# Designing a minibinder against RimM

The target was ribosome maturation factor RimM from Criibacterium bergeronii.

Target sequence: MSYKKIRIGKITKAHGLKGEFKVYPYTDDEQTFVGYKKIYIEGINEPFNVKNSRRANGMYICKLAGYDKIEDIEKFLNKFIFIDYEDKRKMAKDEFLIGDLIGLEVFNGDKYIGKVDDVLSYPVNDVIKVLDYDTKEILIPNVKEFVISIDLEKNIMQVKLIEGM

Starting binder sequence: MSESALSLKYAMIMLGNMGLTPEEIREELERIAREDGDFSDVNVDRIVDLYEDFLNGRLPKADFAKAPSVFGKILMKLLRRVMERRRQ

Predicted starting complex, target first:
Amino acid sequence: MSYKKIRIGKITKAHGLKGEFKVYPYTDDEQTFVGYKKIYIEGINEPFNVKNSRRANGMYICKLAGYDKIEDIEKFLNKFIFIDYEDKRKMAKDEFLIGDLIGLEVFNGDKYIGKVDDVLSYPVNDVIKVLDYDTKEILIPNVKEFVISIDLEKNIMQVKLIEGM
Amino acid sequence: MSESALSLKYAMIMLGNMGLTPEEIREELERIAREDGDFSDVNVDRIVDLYEDFLNGRLPKADFAKAPSVFGKILMKLLRRVMERRRQ
Repeated sequence: MSYKKIRIGKITKAHGLKGEFKVYPYTDDEQTFVGYKKIYIEGINEPFNVKNSRRANGMYICKLAGYDKIEDIEKFLNKFIFIDYEDKRKMAKDEFLIGDLIGLEVFNGDKYIGKVDDVLSYPVNDVIKVLDYDTKEILIPNVKEFVISIDLEKNIMQVKLIEGM
Repeated sequence: MSESALSLKYAMIMLGNMGLTPEEIREELERIAREDGDFSDVNVDRIVDLYEDFLNGRLPKADFAKAPSVFGKILMKLLRRVMERRRQ
């Protein structure tokens, strides 16, 4: 049984009358929330089974098995949602181990930028640290707007850089 | 997404990762606006509201595109100052 839990969102509002509720995702990751079948709610040790969830306007609408009325979920409003660390690793089909990212050759289009030196864990988003030929640091948030693609076979990471990075 | 919207998002991610609160952001933005004439007319209140909404998950992607380009510029300047201070 995992002892480590990861906060993934916050329950904000009831959605309709049949026990659905809106969740604001804590991270900017595209598919992470929809794949989880088991969650924990702040202050409650027992897990909850997610019957379904779907994306809606930058938020998620979530339904728990066995919670079928608005009254059943009102006590959960404004509480954080967590998952087991092990479940994050298992459910992320496109996620790469940090060790797999170290040493990737980083390109902005056709321009070589440097190599991935480290992946730094932070509350809002993880950050990819790239060192160029001059050992200058370039810090790239690990989100789709900045990390365009990863090809482990070719040892390449494509990024989108902006002025000031 | 435009370069100005990307700059805004980048700065807010990095400042949030560093743990800066909306009030700390306000203080630094006001200081920059006083010191740098390029930013003397910037709407600090709106930037702070956007940052707070971002941290609390209330800022949709479309709102990055609607923000004035100067917002990204001043936040990038703020970020550079904070990063330089923490490397000392």

All structures and outcomes here were computed rather than measured, with each sequence change judged from the predicted interface.

1. The first variant combined Ser7→Gln and Met12→Phe in the binder's first helix, and it ranked higher than the starting design. Ser7 had only grazed target Ile162, whereas the longer glutamine lay against it. Position 12 had no consistent target contact with either side chain. The added reach of Gln7 is the likelier explanation, although neither swap was tested alone. Both were kept, making this variant the template, the best design so far and the basis for further swaps.

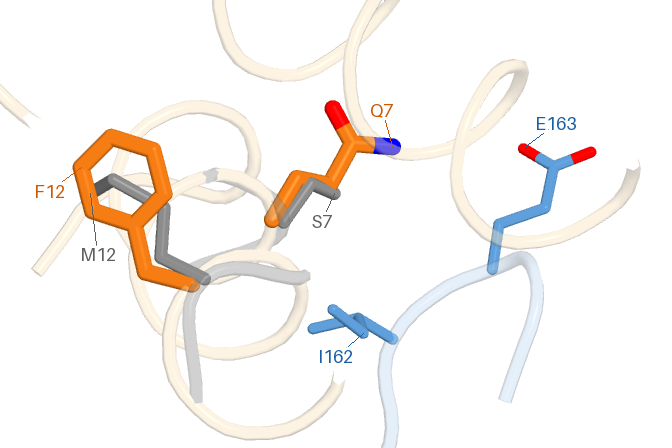
Ser7→Gln and Met12→Phe with target Ile162 and Glu163, showing old side chains in gray, new ones in orange and target residues in blue. Dashes in these pictures mark polar contacts in a single prediction; the text counts only contacts that most of the models share.

2. Gly16→Glu, further along helix 1, scored below the template. The glutamate rested against target Val124, which glycine had hardly reached. However, binder Ile13 lost contact with target Val124 and Asn125, and binder Asn17 lost its hydrogen bond to the Val124 backbone. Despite some new contacts elsewhere, a larger, charged side chain here seems to have displaced its neighbors from the target loop.

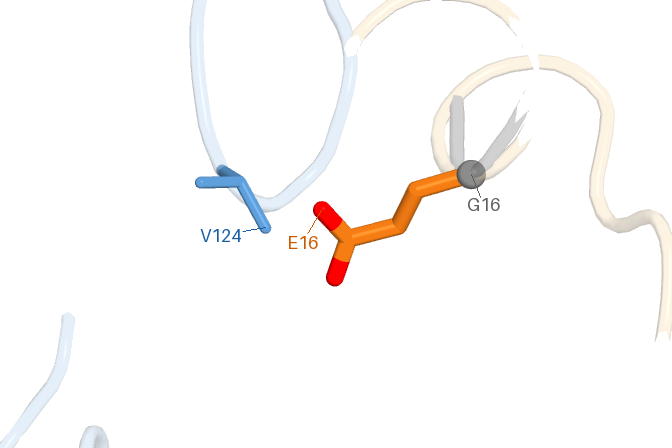
Gly16→Glu beside target Val124, with the old binder overlaid on the new pose.

3. Lys9→Pro was predicted to be severely damaging. Lys9 had lain along target Glu145 and formed a salt bridge with it, while proline made no lasting contact. Binder Gln7 also left target Ile162, and binder Tyr10 lost its hydrogen bond to the backbone of target Leu139. Proline lacks the amide hydrogen that a helix needs, so distortion of helix 1 may explain why the losses spread.

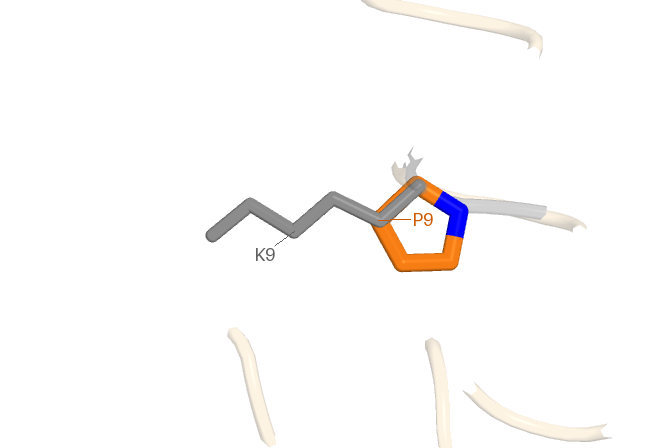
Lys9→Pro, with the old binder overlaid on the new pose and no target residue near enough to draw.

4. Together, Met1→Trp and Lys61→Ser were predicted to be tolerated, ranking level with the template. At the binder's N-terminus, tryptophan touched target Glu145 as methionine had. In helix 4, serine gave up the faint contact between Lys61 and the same glutamate. Little changed at the interface, and neither swap was kept.

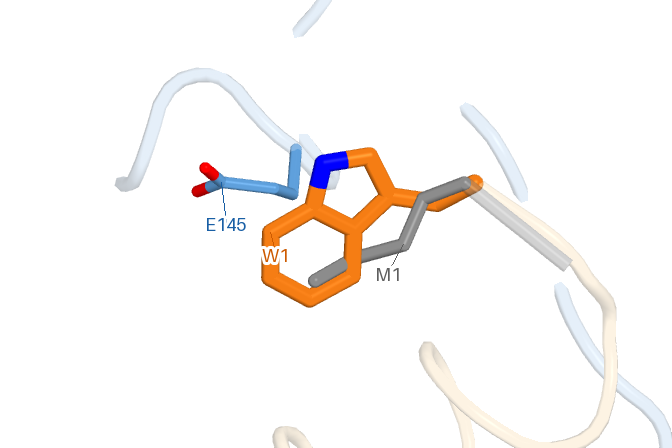
Met1→Trp next to target Glu145.

5. The variant with Glu3→Phe and Tyr10→Ile, both in helix 1, ranked far lower. It could not be placed reliably on the target, so only the old contacts are informative. Glu3 had touched target Ile162 and hydrogen-bonded to the Glu163 backbone. Tyr10 had nestled among target Pro141, Phe146, Ile162 and Met165 while hydrogen-bonding to the Leu139 backbone. Neither new side chain can form such bonds, and isoleucine has less reach than tyrosine, but the blame cannot be divided between them.

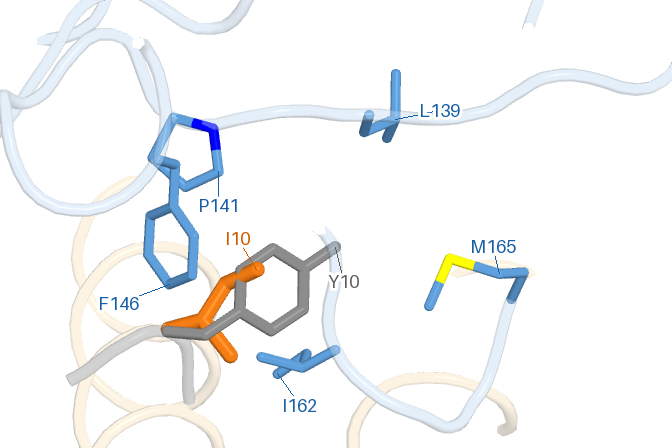
Tyr10→Ile with target Leu139, Pro141, Phe146, Ile162 and Met165.

6. Leu6→Ile with Lys9→Ala also underperformed badly in silico, again leaving the binding mode uncertain. Leu6 had fitted between target Glu145, Phe146, Lys160 and Ile162. Isoleucine has the same volume but branches closer to the backbone, which may spoil that fit, while alanine removes most of the side chain that met Glu145 from position 9. Either swap, or both, could be responsible.

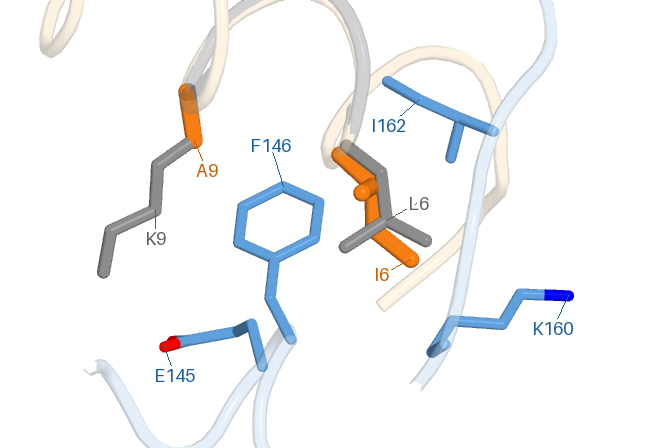
Leu6→Ile and Lys9→Ala with target Glu145, Phe146, Lys160 and Ile162, the variant overlaid on the earlier pose.

7. Pairing Lys9→Tyr with Asn17→Arg gave a variant that ranked lower than the template. Tyr9 stayed against target Glu145, without a salt bridge. Asn17, on the same helix, had touched target Tyr122 and hydrogen-bonded to the backbone of Val124 and Asn125, whereas arginine lay against Val127 instead. The binder moved, its Ile13 leaving target Val124 and Asn125 and its Phe54 leaving Val124. These losses clustered on the loop that Asn17 had held, suggesting that arginine suited it poorly, though this variant alone could not separate the swaps.

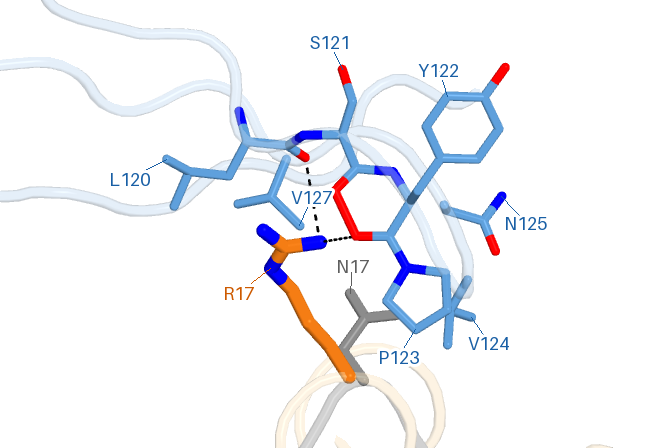
Asn17→Arg beside target residues Leu120 to Asn125 and Val127.

8. On its own, Met14→Ile scored far below the template. This helix 1 methionine had rested on target Leu139, but isoleucine only brushed Val127, Leu139 and Pro141. Both are hydrophobic, so the difference probably lay in shape, with the long, flexible chain reaching a surface that the shorter, branched one could not.

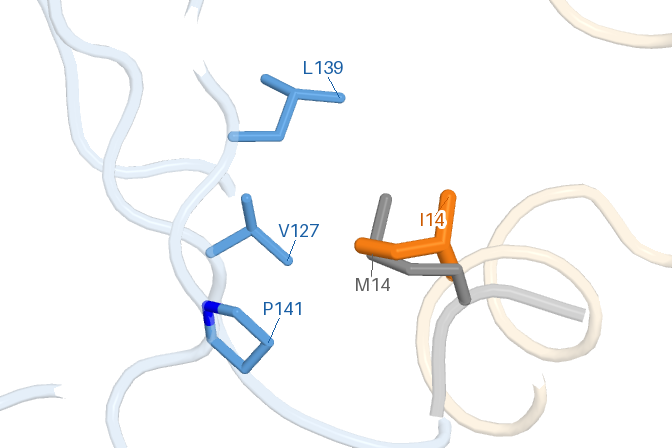
Met14→Ile near target Val127, Leu139 and Pro141.

9. Ile13→Val and Asn17→Tyr were together predicted to be highly damaging. Valine kept the contacts with target Asn125 and Pro141 but lost Val124. Tyrosine spread over target Leu120, Tyr122 and Val127 without making asparagine's backbone hydrogen bonds. The binder also repositioned, and its Glu3 lost the bond to the backbone of target Glu163. Neither swap was isolated, but the new aromatic contacts apparently did not make up for a looser hold on the loop.

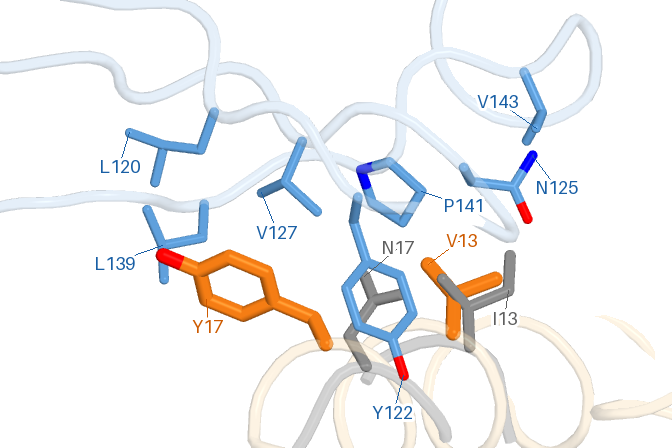
Ile13→Val and Asn17→Tyr among target residues including Leu120, Tyr122, Asn125, Val127 and Pro141.

10. Lys61→Arg in helix 4 ranked about the same as the template and was not kept. Arginine formed a salt bridge with target Glu145, which lysine had scarcely contacted. Such pairs often add little, because both charges must give up favorable interactions with water.

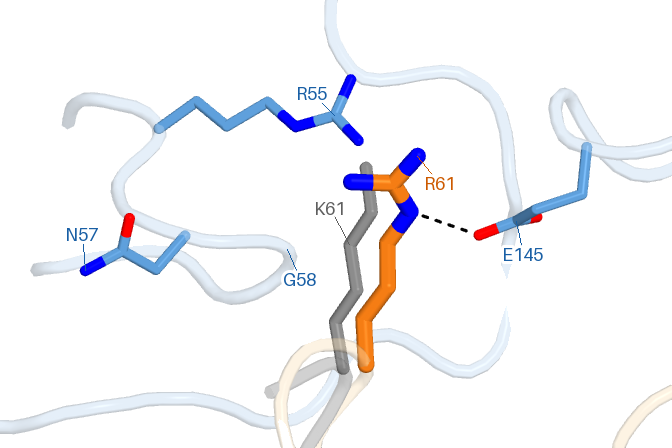
Lys61→Arg with target Arg55, Asn57, Gly58 and Glu145, the old binder overlaid on the new pose.

11. With Glu3→Asp and Tyr10→Met, the design ranked much lower. Aspartate exchanged the contacts with target Ile162 and the Glu163 backbone for a salt bridge to target Lys160. Methionine still met target Pro141, Phe146 and Met165, but lost Ile162 and the hydrogen bond to Leu139. Hydrophobic bulk may therefore be only part of what position 10 needs, although the swap at position 3 clouds that reading.

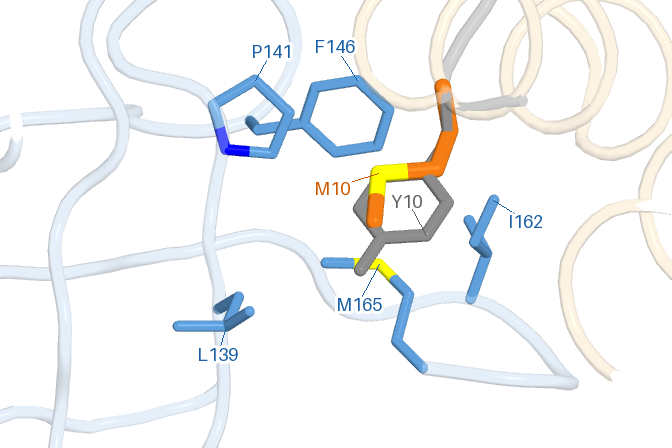
Tyr10→Met with target Leu139, Pro141, Phe146, Ile162 and Met165.

12. Glu3→Asp combined with Gln7→Asn underperformed the template in silico. Each swap shortened a side chain by one carbon. Asp3 again turned to target Lys160, and Asn7 only skimmed target Ile162 and Glu163, so length seems useful for covering Ile162. The drop was smaller than in the previous variant, which shared Asp3, hinting that Tyr10→Met had carried a cost of its own.

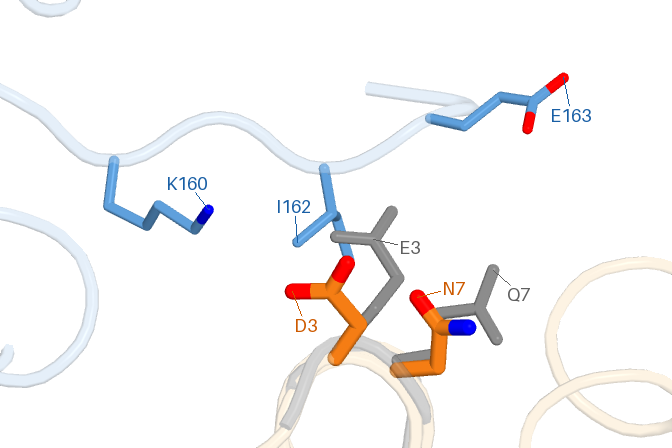
Glu3→Asp and Gln7→Asn with target Lys160, Ile162 and Glu163.

13. The single swap Leu6→Val scored well below the template, a large loss. Valine retained target Phe146 and Ile162 but no longer reached Glu145 or Lys160. The binder settled differently, and its Glu3 lost both Ile162 and the bond to the Glu163 backbone. Together with the isoleucine variant, this suggests that the site favors leucine's reach over branching near the backbone.

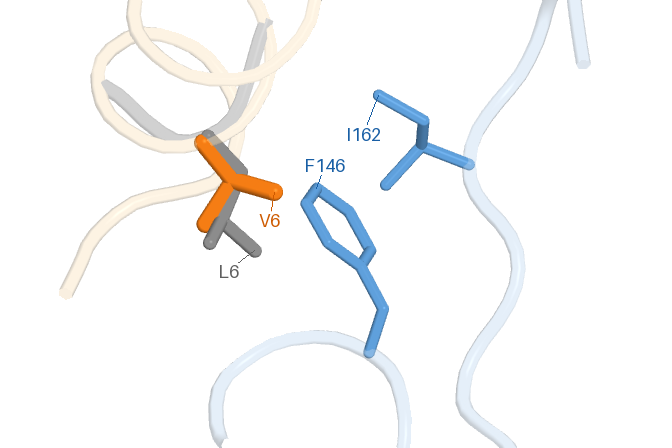
Leu6→Val with target Phe146 and Ile162, the old binder overlaid on the new pose.

14. Lys9→Tyr, this time alone, outperformed the template in silico and replaced it. With some movement of the binder, the ring lay across target Val143 as well as Glu145. Broader surface contact apparently outweighed the loss of lysine's salt bridge. The result also points to Asn17→Arg as the harmful swap in variant 7.

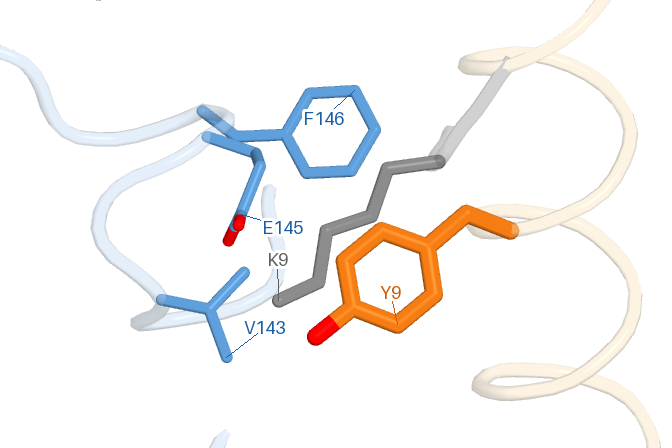
Lys9→Tyr with target Val143, Glu145 and Phe146.

15. Ile13→Thr ranked far lower than the new template. Threonine kept touching target Val124 and Pro141 but lost Asn125. It is smaller than isoleucine and probably placed a polar hydroxyl where these nonpolar neighbors favor hydrocarbon.

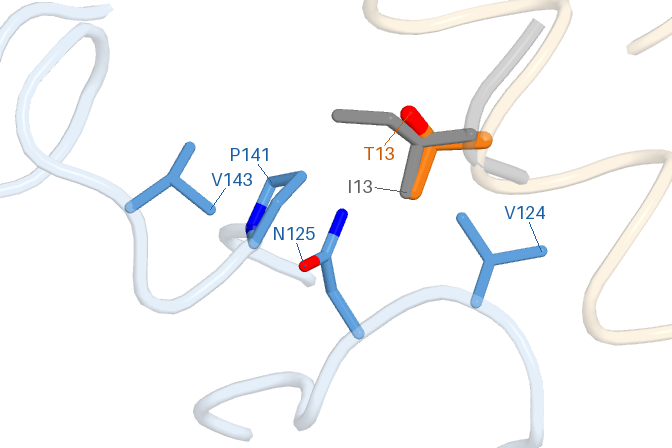
Ile13→Thr with target Val124, Asn125, Pro141 and Val143.

The best design overall was variant 14, carrying Ser7→Gln, Lys9→Tyr and Met12→Phe. It ranked far above the starting design, and its interface was predicted with confidence.

Final binder sequence: MSESALQLYYAFIMLGNMGLTPEEIREELERIAREDGDFSDVNVDRIVDLYEDFLNGRLPKADFAKAPSVFGKILMKLLRRVMERRRQ

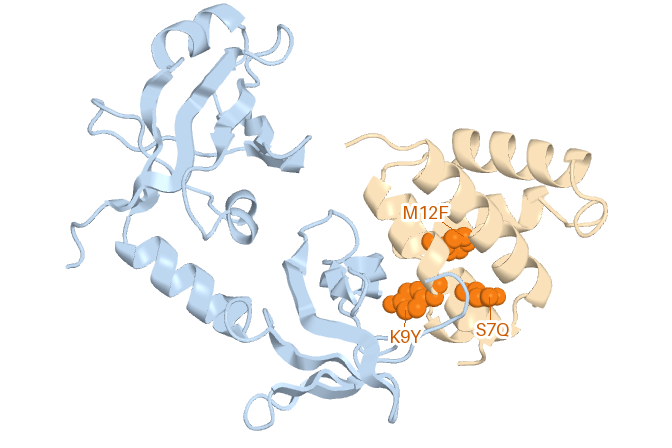
The final complex, with the target in pale blue, the binder in pale orange and side chains that differ from the start as orange spheres.

Against RimM, the predictions favor a helix whose side chains closely fit the target's strand and loop surface. At its center, they favor binder Leu6 against target Phe146 and Ile162, and binder Tyr10 filling the neighboring hydrophobic patch while bonding to the Leu139 backbone. Position 13 appears to need a full-sized nonpolar residue such as isoleucine over target Val124 and Pro141, and position 14 a long, flexible one such as methionine to reach target Leu139.

Around this core, the predictions favor tyrosine at binder position 9 over target Val143 and Glu145, and the longer polar residues Glu3 and Gln7 along target Ile162. At the other end, they favor keeping Gly16 small and Asn17 bonded to the backbone of target Val124 and Asn125. Binder positions 1 and 61 appear permissive. The changes to avoid, on this computed evidence, are proline within the helix, shorter or β-branched replacements in the core, bulky residues at positions 16 and 17, and salt bridges gained at the expense of close packing or backbone hydrogen bonds.